Mutations in an antibody Fv designed against a LysR-family regulator

The starting design is an antibody Fv that finds no well-defined position on its target, a LysR-family helix-turn-helix regulatory protein from Alphaproteobacteria. All structures here are computed, so every effect on binding is a prediction rather than a measurement.

Target sequence: MHLRTERSDVNMNLLRSFCVIAEEKGITAAAKRLRMSQPSVSLALQRLEEQLGCQLVFRGSRHFALTRRGERIYQECAEILRGVHRIAELSQEHSDEAYGTLTLSVISRLRSGLLD

Starting design: VH: EVQLQESGPSLVKPSQTLSLTCSVTGDPESVTYVSWIRKFPGNKLEYMGYIEIDGETYYHPSLKSRISITRDTSKNQHYLQLSSVTTEDTATYYCANDSGSYWGEGTLVTVSA VL: DIVLTQSPATLSVTPGDSVSLSCRASQSVSKFLHWYQQKSHESPRLLIKYTTQLESGIPSRFSGSGSGTDFTLSINSVETEDFGMYFCQQVRQDPDTFGGGTKLEIK

Computed backbone of the complex, before any changes:
């Protein structure tokens, strides 16, 4: 039995990759959207499933499908990513200045803080 | 297109075991788990439990000592067993797929002496 | 168990009216709330999942809103086929629970 009481340690990048896999309904399209190789995307999914101790996506199915736990996790991830996007939009609207380094720093800090 | 259909006895005596089958047809490979839900007289719905593709189950706490949900993937059938029934178990029993997009027609089970 | 309280218990309307049905949770369910329609002698039909996501094949006159503990199903310009029972379901915390229902009936 795997204890999952430390879910707060889950890597945000793995969650983001999973959310894109679910939205694109497959590894191939997700890899294109993430600008990653298909093996890297598949590995990210595998690592997330190992960290959570549960399967999120059915393998061997003719059609792409999430498990019940996968669907719940996807819905949580989608809400988190929408929140991150809104924060980035507020930063751009408030400053009205395009400063790429600042924008990246804000997103990186907020992504790390959301997992903590 | 997925179809679910409940089958089993419509009348069960108190203290017996209620056994129902949910048959999945159409596109059974697209169904990743099946839930059992019942509707009591007076329109109260109760979620009874489910079984996922890896065999993990969930049971409502009030039913945990009496319920068993199993499946036979080769037959695309799911089974509900509820032991030691009383008249309070009289309800229409449904099976539904993941997300609740497809429900069976429901089968009324009456528990009466 | 999370209790869902639906109101009103019965809503009598004329076709063409716009209506709102309420579902209130005893504690936050975030956005993990579904809406179903059930007509006489039929199985429940999923209308809305996750508060706002309209299920495929459901007319756009149905919409959902809310978050946390207060949720609303809206029907813009009720049609004759819309009369029946409406249930909310929370899927945030096991066990899943349902509201007691709102009956939408012709005035």
């Amino acid at each position: 039995m795997h204890l999952r009481t430390e879910r707060s340690d889950v890597n945000m990048n793995l969650l983001r990759s999973f959310c894109v896999i679910a939205e694109e309904k497959g590894i191939t399209a997700a890899a294109k959207r993430l600008r990653m190789s298909q093996p890297s995307v598949s590995l990210a999914l595998q690592r997330l499933e190992e960290q959570l101790g549960c399967q999120l996506v059915f393998r061997g199915s003719r059609h792409f499908a999430l498990t019940r736990r996968g669907e719940r996790i996807y819905q949580e991830c989608a809400e988190i990513l929408r929140g991150v996007h809104r924060i980035a939009e507020l930063s751009q609207e408030h400053s009205d200045e395009a400063y790429g380094t600042l924008t990246l720093s804000v997103i990186s800090r907020l992504r790390s803080g959301l997992l903590d | 297109e997925v179809q679910l259909q409940e089958s089993g006895p419509s009348l069960v005596k108190p203290s017996q075991t209620l056994s129902l089958t949910c048959s999945v047809t159409g596109d059974p490979e697209s169904v990743t788990y099946v839930s059992w839900i019942r509707k009591f007289p007076g329109n109260k719905l109760e979620y009874m439990g489910y079984i996922e593709i890896d065999g993990e189950t969930y049971y409502h706490p009030s039913l945990k000592s009496r319920i068993s949900i199993t499946r036979d993937t080769s037959k695309n059938q799911h089974y509900l067993q509820l032991s030691s029934v009383t008249t309070e178990d009289t309800a229409t029993y449904y099976c539904a797929n993941d997300s609740g997009s497809y429900w069976g027609e429901g089968t009324l089970v009456t528990v009466s002496a | 168990d999370i209790v869902l309280t639906q109101s009103p218990a019965t809503l009598s309307v004329t076709p063409g009216d716009s209506v709102s049905l309420s579902c209130r949770a005893s504690q936050s369910v975030s956005k993990f709330l579904h809406w179903y329609q059930q007509k006489s002698h039929e199985s429940p039909r999923l209308l809305i999942k996750y508060t706002t996501q309209l299920e495929s094949g459901i007319p756009s006159r149905f919409s959902g809103s809310g978050s946390g503990t207060d949720f609303t199903l809206s029907i813009n310009s009720v049609e004759t086929e819309d009369f029946g029972m409406y249930f909310c379901q929370q899927v945030r915390q096991d066990p899943d629970t349902f509201g007691g229902g709102t009956k939408l009936e012709i005035k």

Residues are numbered sequentially along each chain, and the binder's are marked heavy or light. Each design is built on the best design so far and compared with it.

(1) The first design combines heavy Y33→W in CDR-H1 with light Q93→E in CDR-L3. With no settled starting pose, neither old residue has contacts to assign. It scores above the start, and both mutations are kept. Heavy W33 lies against target T67 and R68, while light E93 just grazes target R72. A broad indole suits an arginine's long side chain and an acid suits its charge, but their contributions cannot be separated.

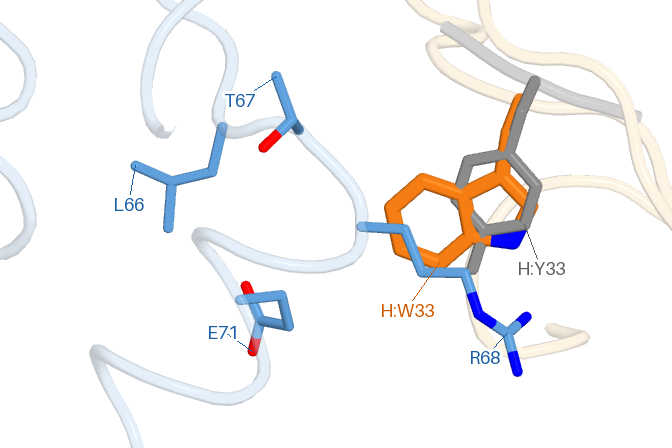
Heavy Y33→W beside target T67, R68 and E71, with the old side chain gray, the new one orange and the target's residues blue. Here and below, any dashes link polar atoms that lie close in one sampled model; some don't hold up in repeat predictions, and the text doesn't count them.

(2) Light V29→I enlarges a CDR-L1 residue that has no lasting contact with the target. The mutation is expected to help and is carried forward. The isoleucine makes no steady contact either. Elsewhere, light K31 moves away from the like charge of target R82, but heavy E29 loses a salt bridge to target R62. Any benefit is presumably indirect, perhaps through the shape of the loop.

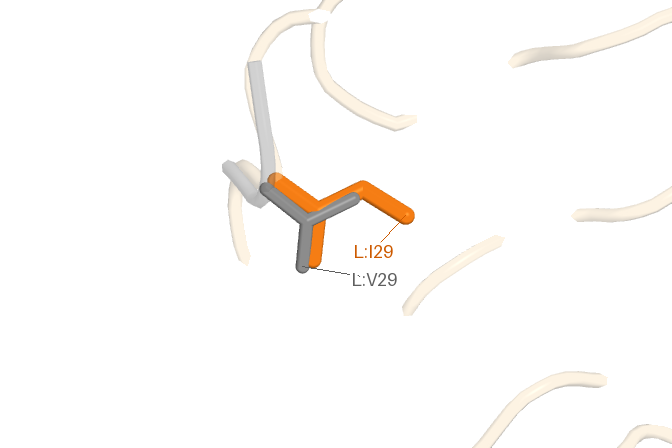
Light V29→I, with no target residue near enough to draw.

(3) Light R92→W and light D96→W replace charged CDR-L3 residues that form salt bridges, the first with target E76 and the second with target R68 and R72. This design scores far below the best so far and is dropped. It has no reliable pose, plausibly because two bulky, neutral rings cannot replace the charge pairing.

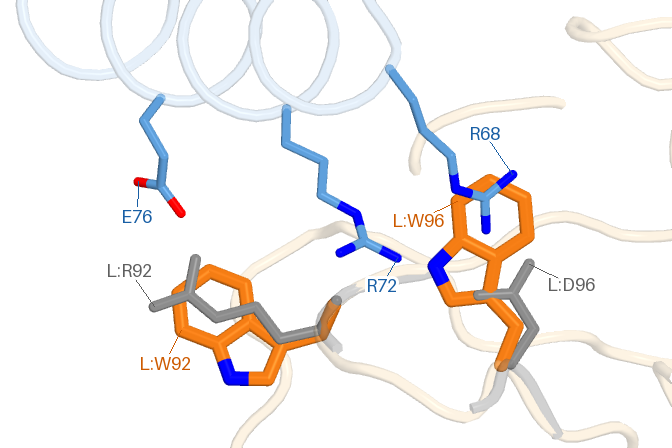
Light R92→W and D96→W overlaid on the earlier pose, with target R68, R72 and E76.

(4) In CDR-H2, heavy Y50→R replaces a ring resting on target R68, and heavy D54→Y replaces an acid touching target F58. The pair is expected to hurt and is not kept. Heavy Y54 reaches target F58, R59 and G60, and the light chain gains hydrogen bonds to target R72 and Q75. However, heavy R50 brings a positive charge against target R68, which loses hydrogen bonds from heavy Y47 and E52, and light R92 loses its salt bridge. Repulsion is a likely contributor, though either mutation could be responsible.

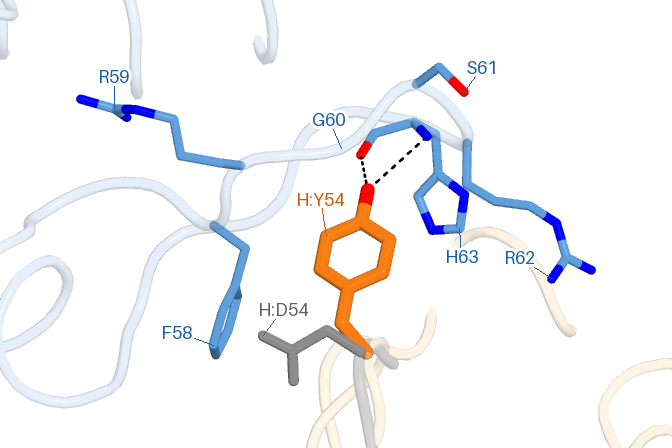
Heavy D54→Y near target F58, R59 and G60, with the old binder overlaid on the new pose.

(5) Heavy D54→P alters the same neighbor of target F58, while light F32→W enlarges a CDR-L1 ring lying across target R72, Q75 and E76. The result scores far below the best design so far and is discarded. No dependable pose remains. Proline may distort CDR-H2, or the indole may crowd the target helix.

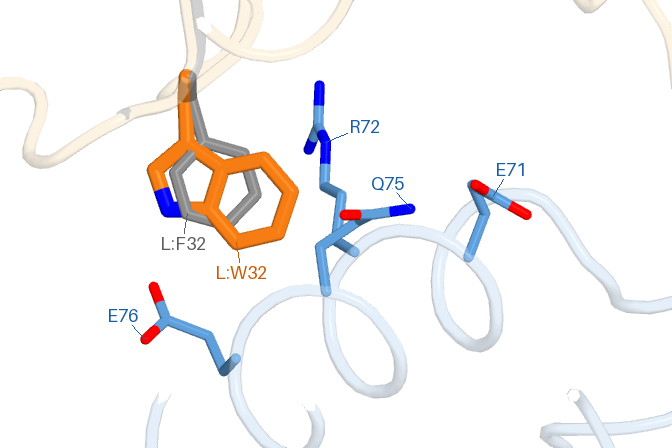
Light F32→W overlaid on the earlier pose, with target E71, R72, Q75 and E76.

(6) Heavy S99→W changes a small CDR-H3 residue that makes no regular target contact. It is expected to help and becomes part of the best design so far. The indole presses against target R68 and R72, probably filling space that serine leaves open and offering an aromatic face to the arginines. Light K31 now contacts target Q75, and heavy E29 regains its salt bridge, although light D96 loses the one to target R72.

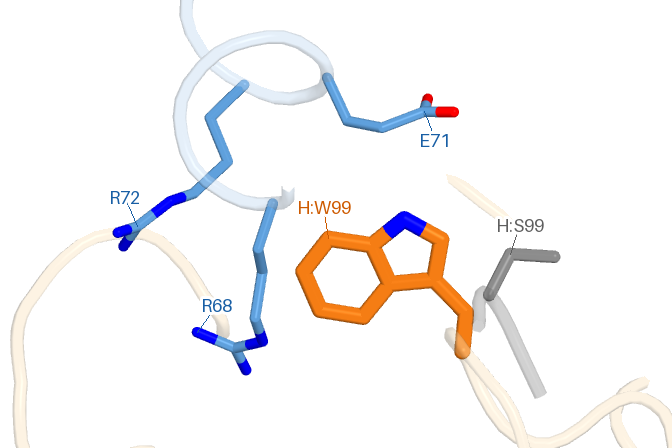
Heavy S99→W with target R68, E71 and R72.

(7) Heavy W33→Y shrinks the ring that now covers target R68 and E71, and light D94→R reverses a CDR-L3 charge paired with target R72. Together they are expected to hurt badly, and neither is retained. The model no longer settles on a pose. Turning an attraction to target R72 into repulsion is a plausible cause, and the smaller ring may add to it.

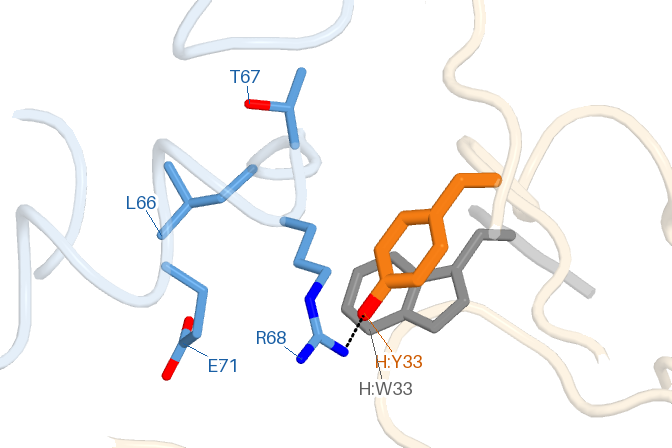
Heavy W33→Y with target T67, R68 and E71.

(8) Light F32→N replaces the ring on target R72, Q75 and E76, while light D96→S removes the acid paired with target R68. The design scores far below the best so far and is set aside. Light N32 hydrogen-bonds to target E76, light S96 scarcely reaches target R68, and light K31 leaves target Q75. The new hydrogen bond seems a poor exchange for nonpolar packing and a salt bridge.

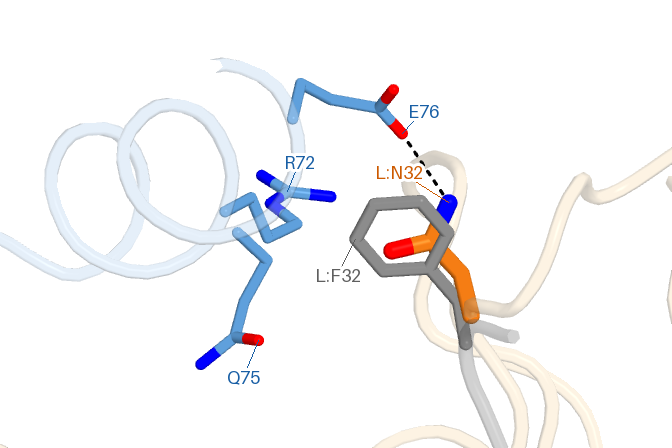
Light F32→N with target R72, Q75 and E76.

(9) Heavy W33→Y and heavy W99→D replace the tryptophans that cover target R68 and, respectively, target E71 and R72. A large loss in predicted binding puts this design far below the best so far, so both tryptophans stay. Heavy Y33 retains only the contact with target R68, and heavy D99 makes no steady contact, even though light D96 recovers its bridge to target R72. An acid near arginines apparently gains little if it does not engage them, while the aromatic surface is lost.

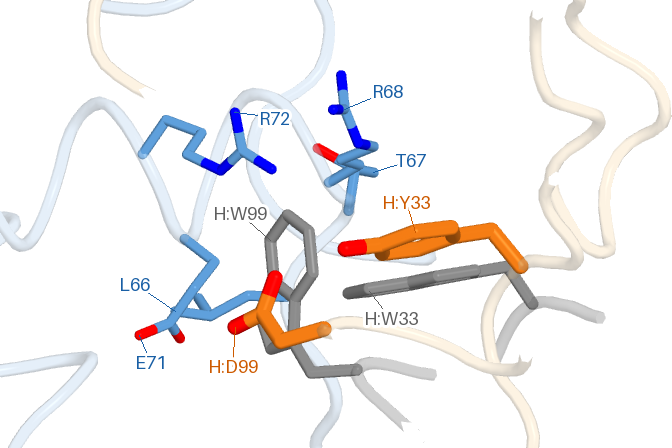
Heavy W33→Y and W99→D with target R68, E71 and R72.

(10) Heavy I53→L rearranges the branching of a CDR-H2 side chain that touches target F58. The design scores level with the best so far, and isoleucine stays. Leucine makes the same contact, suggesting that either nonpolar shape suits this phenyl ring.

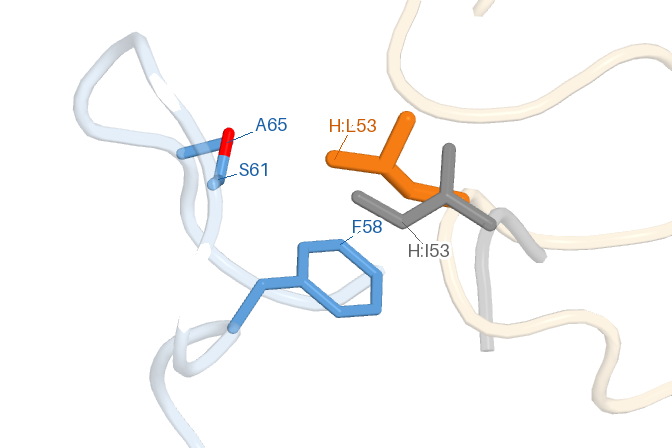
Heavy I53→L with target F58, S61 and A65.

(11) Light Y50→L exchanges the CDR-L2 ring on target Q75 for an aliphatic side chain. This is expected to hurt and is not adopted. Leucine still touches target Q75, but light Q53 loses its hydrogen bond there, and light K31 bonds to the glutamine's side chain instead of its backbone. Heavy W99 and light D96 gain contacts without making up the difference. A flat ring may support the glutamine's amide better.

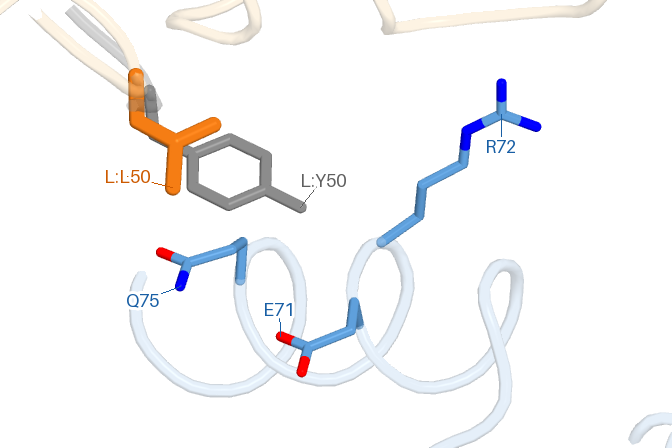
Light Y50→L with target E71, R72 and Q75.

(12) Heavy D54→F puts a phenyl ring in place of the acid beside target F58. It scores below the best design so far, and the aspartate is retained. The ring touches target F58 but adds no partner, and light K31 loses its contacts with target Q75. The local contacts do not explain the decline; aspartate may simply suit this loop better.

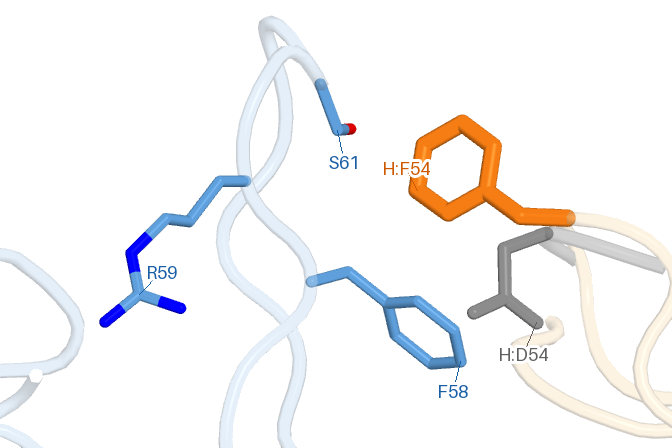
Heavy D54→F near target F58, R59 and S61, with the old binder overlaid on the new pose.

(13) Light F32→Y adds a hydroxyl to the ring spanning target R72, Q75 and E76. It is expected to make little difference, so phenylalanine stays. Tyrosine still lies on target R72 and hydrogen-bonds to its backbone and to target E76, but packing on target Q75 and the heavy E29 salt bridge disappear. The gains and losses seem to cancel.

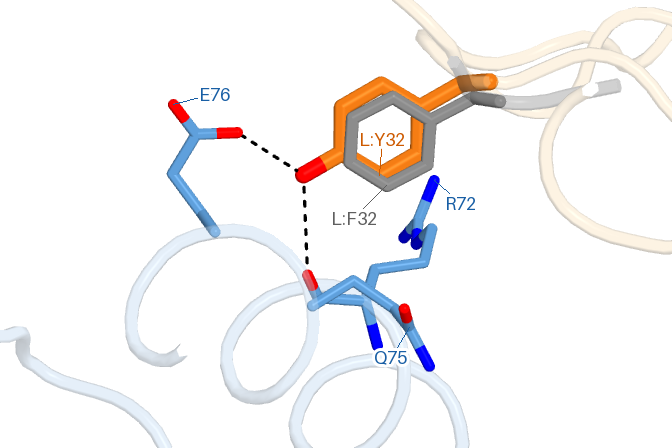
Light F32→Y with target R72, Q75 and E76.

(14) Heavy T32→I replaces a small polar CDR-H1 residue touching target F58 and A65. The mutation is expected to hurt and is dropped. Isoleucine keeps only the contact with target A65, and heavy E29 loses its bridge to target R62. The larger side chain may fit poorly against this target loop.

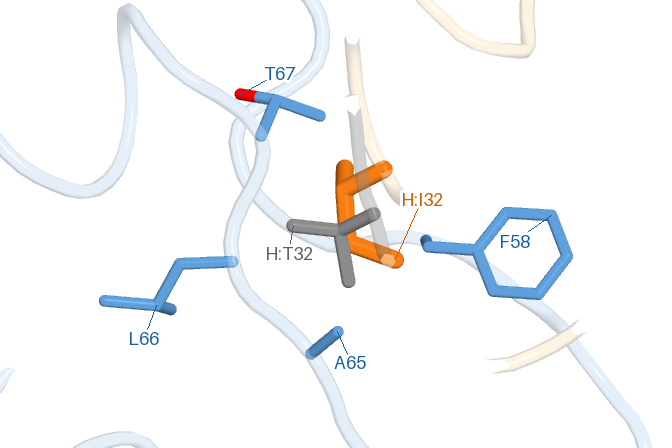
Heavy T32→I with target F58, A65, L66 and T67.

(15) Light F32→L changes the ring on target R72, Q75 and E76, and light Y50→F removes the hydroxyl from the other ring on target Q75. This design scores above the best so far, and both mutations are kept. Both new side chains rest on target Q75, which light K31 releases while also moving clear of target R82. Light S30 gains a hydrogen bond to target E76, and heavy W99 extends to target E71. The slimmer pair may let the Fv seat better, but neither mutation is tested alone.

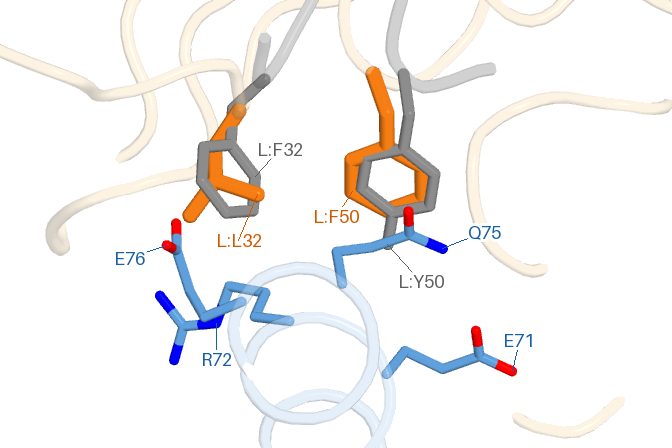
Light F32→L and Y50→F with target E71, R72, Q75 and E76.

Design 15 is the best overall, scoring far above the start with a confidently modeled interface. It carries heavy Y33→W and S99→W, and light V29→I, F32→L, Y50→F and Q93→E.

Final design: VH: EVQLQESGPSLVKPSQTLSLTCSVTGDPESVTWVSWIRKFPGNKLEYMGYIEIDGETYYHPSLKSRISITRDTSKNQHYLQLSSVTTEDTATYYCANDWGSYWGEGTLVTVSA VL: DIVLTQSPATLSVTPGDSVSLSCRASQSISKLLHWYQQKSHESPRLLIKFTTQLESGIPSRFSGSGSGTDFTLSINSVETEDFGMYFCQQVREDPDTFGGGTKLEIK

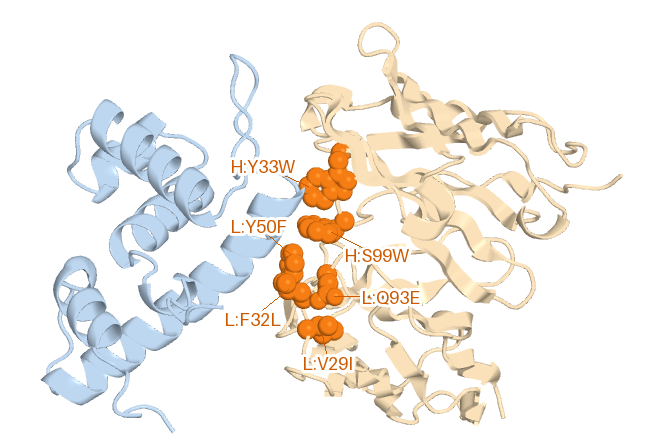
The final complex, with the target pale blue, the binder pale orange and side chains that differ from the start as orange spheres.

The predictions favor a binder that meets target R68 and R72 with both aromatic surface and negative charge. Heavy W33, Y50 and W99 supply the rings, with the tryptophans also covering target E71, and light D94 and D96 supply the salt bridges. Hydrogen bonds from heavy E52 to the backbone of target R68, and from the backbone of light V91 and R92 to target R72, complete this center.

Farther along the helix, target Q75 favors nonpolar neighbors, with a ring at light 50 and leucine or phenylalanine at light 32, where tyrosine is also tolerated. Light Q53 and S30 provide hydrogen bonds to target Q75 and E76. In the preceding loop, target F58 is best met by modest side chains: heavy T32, E52, D54, and isoleucine or leucine at heavy 53.

The predictions argue against extra bulk at heavy 32 or 54 and against leucine at light 50. On the evidence of paired mutations, they also disfavor removing the heavy tryptophans, replacing the CDR-L3 aspartates, or placing positive charge against the target's arginines.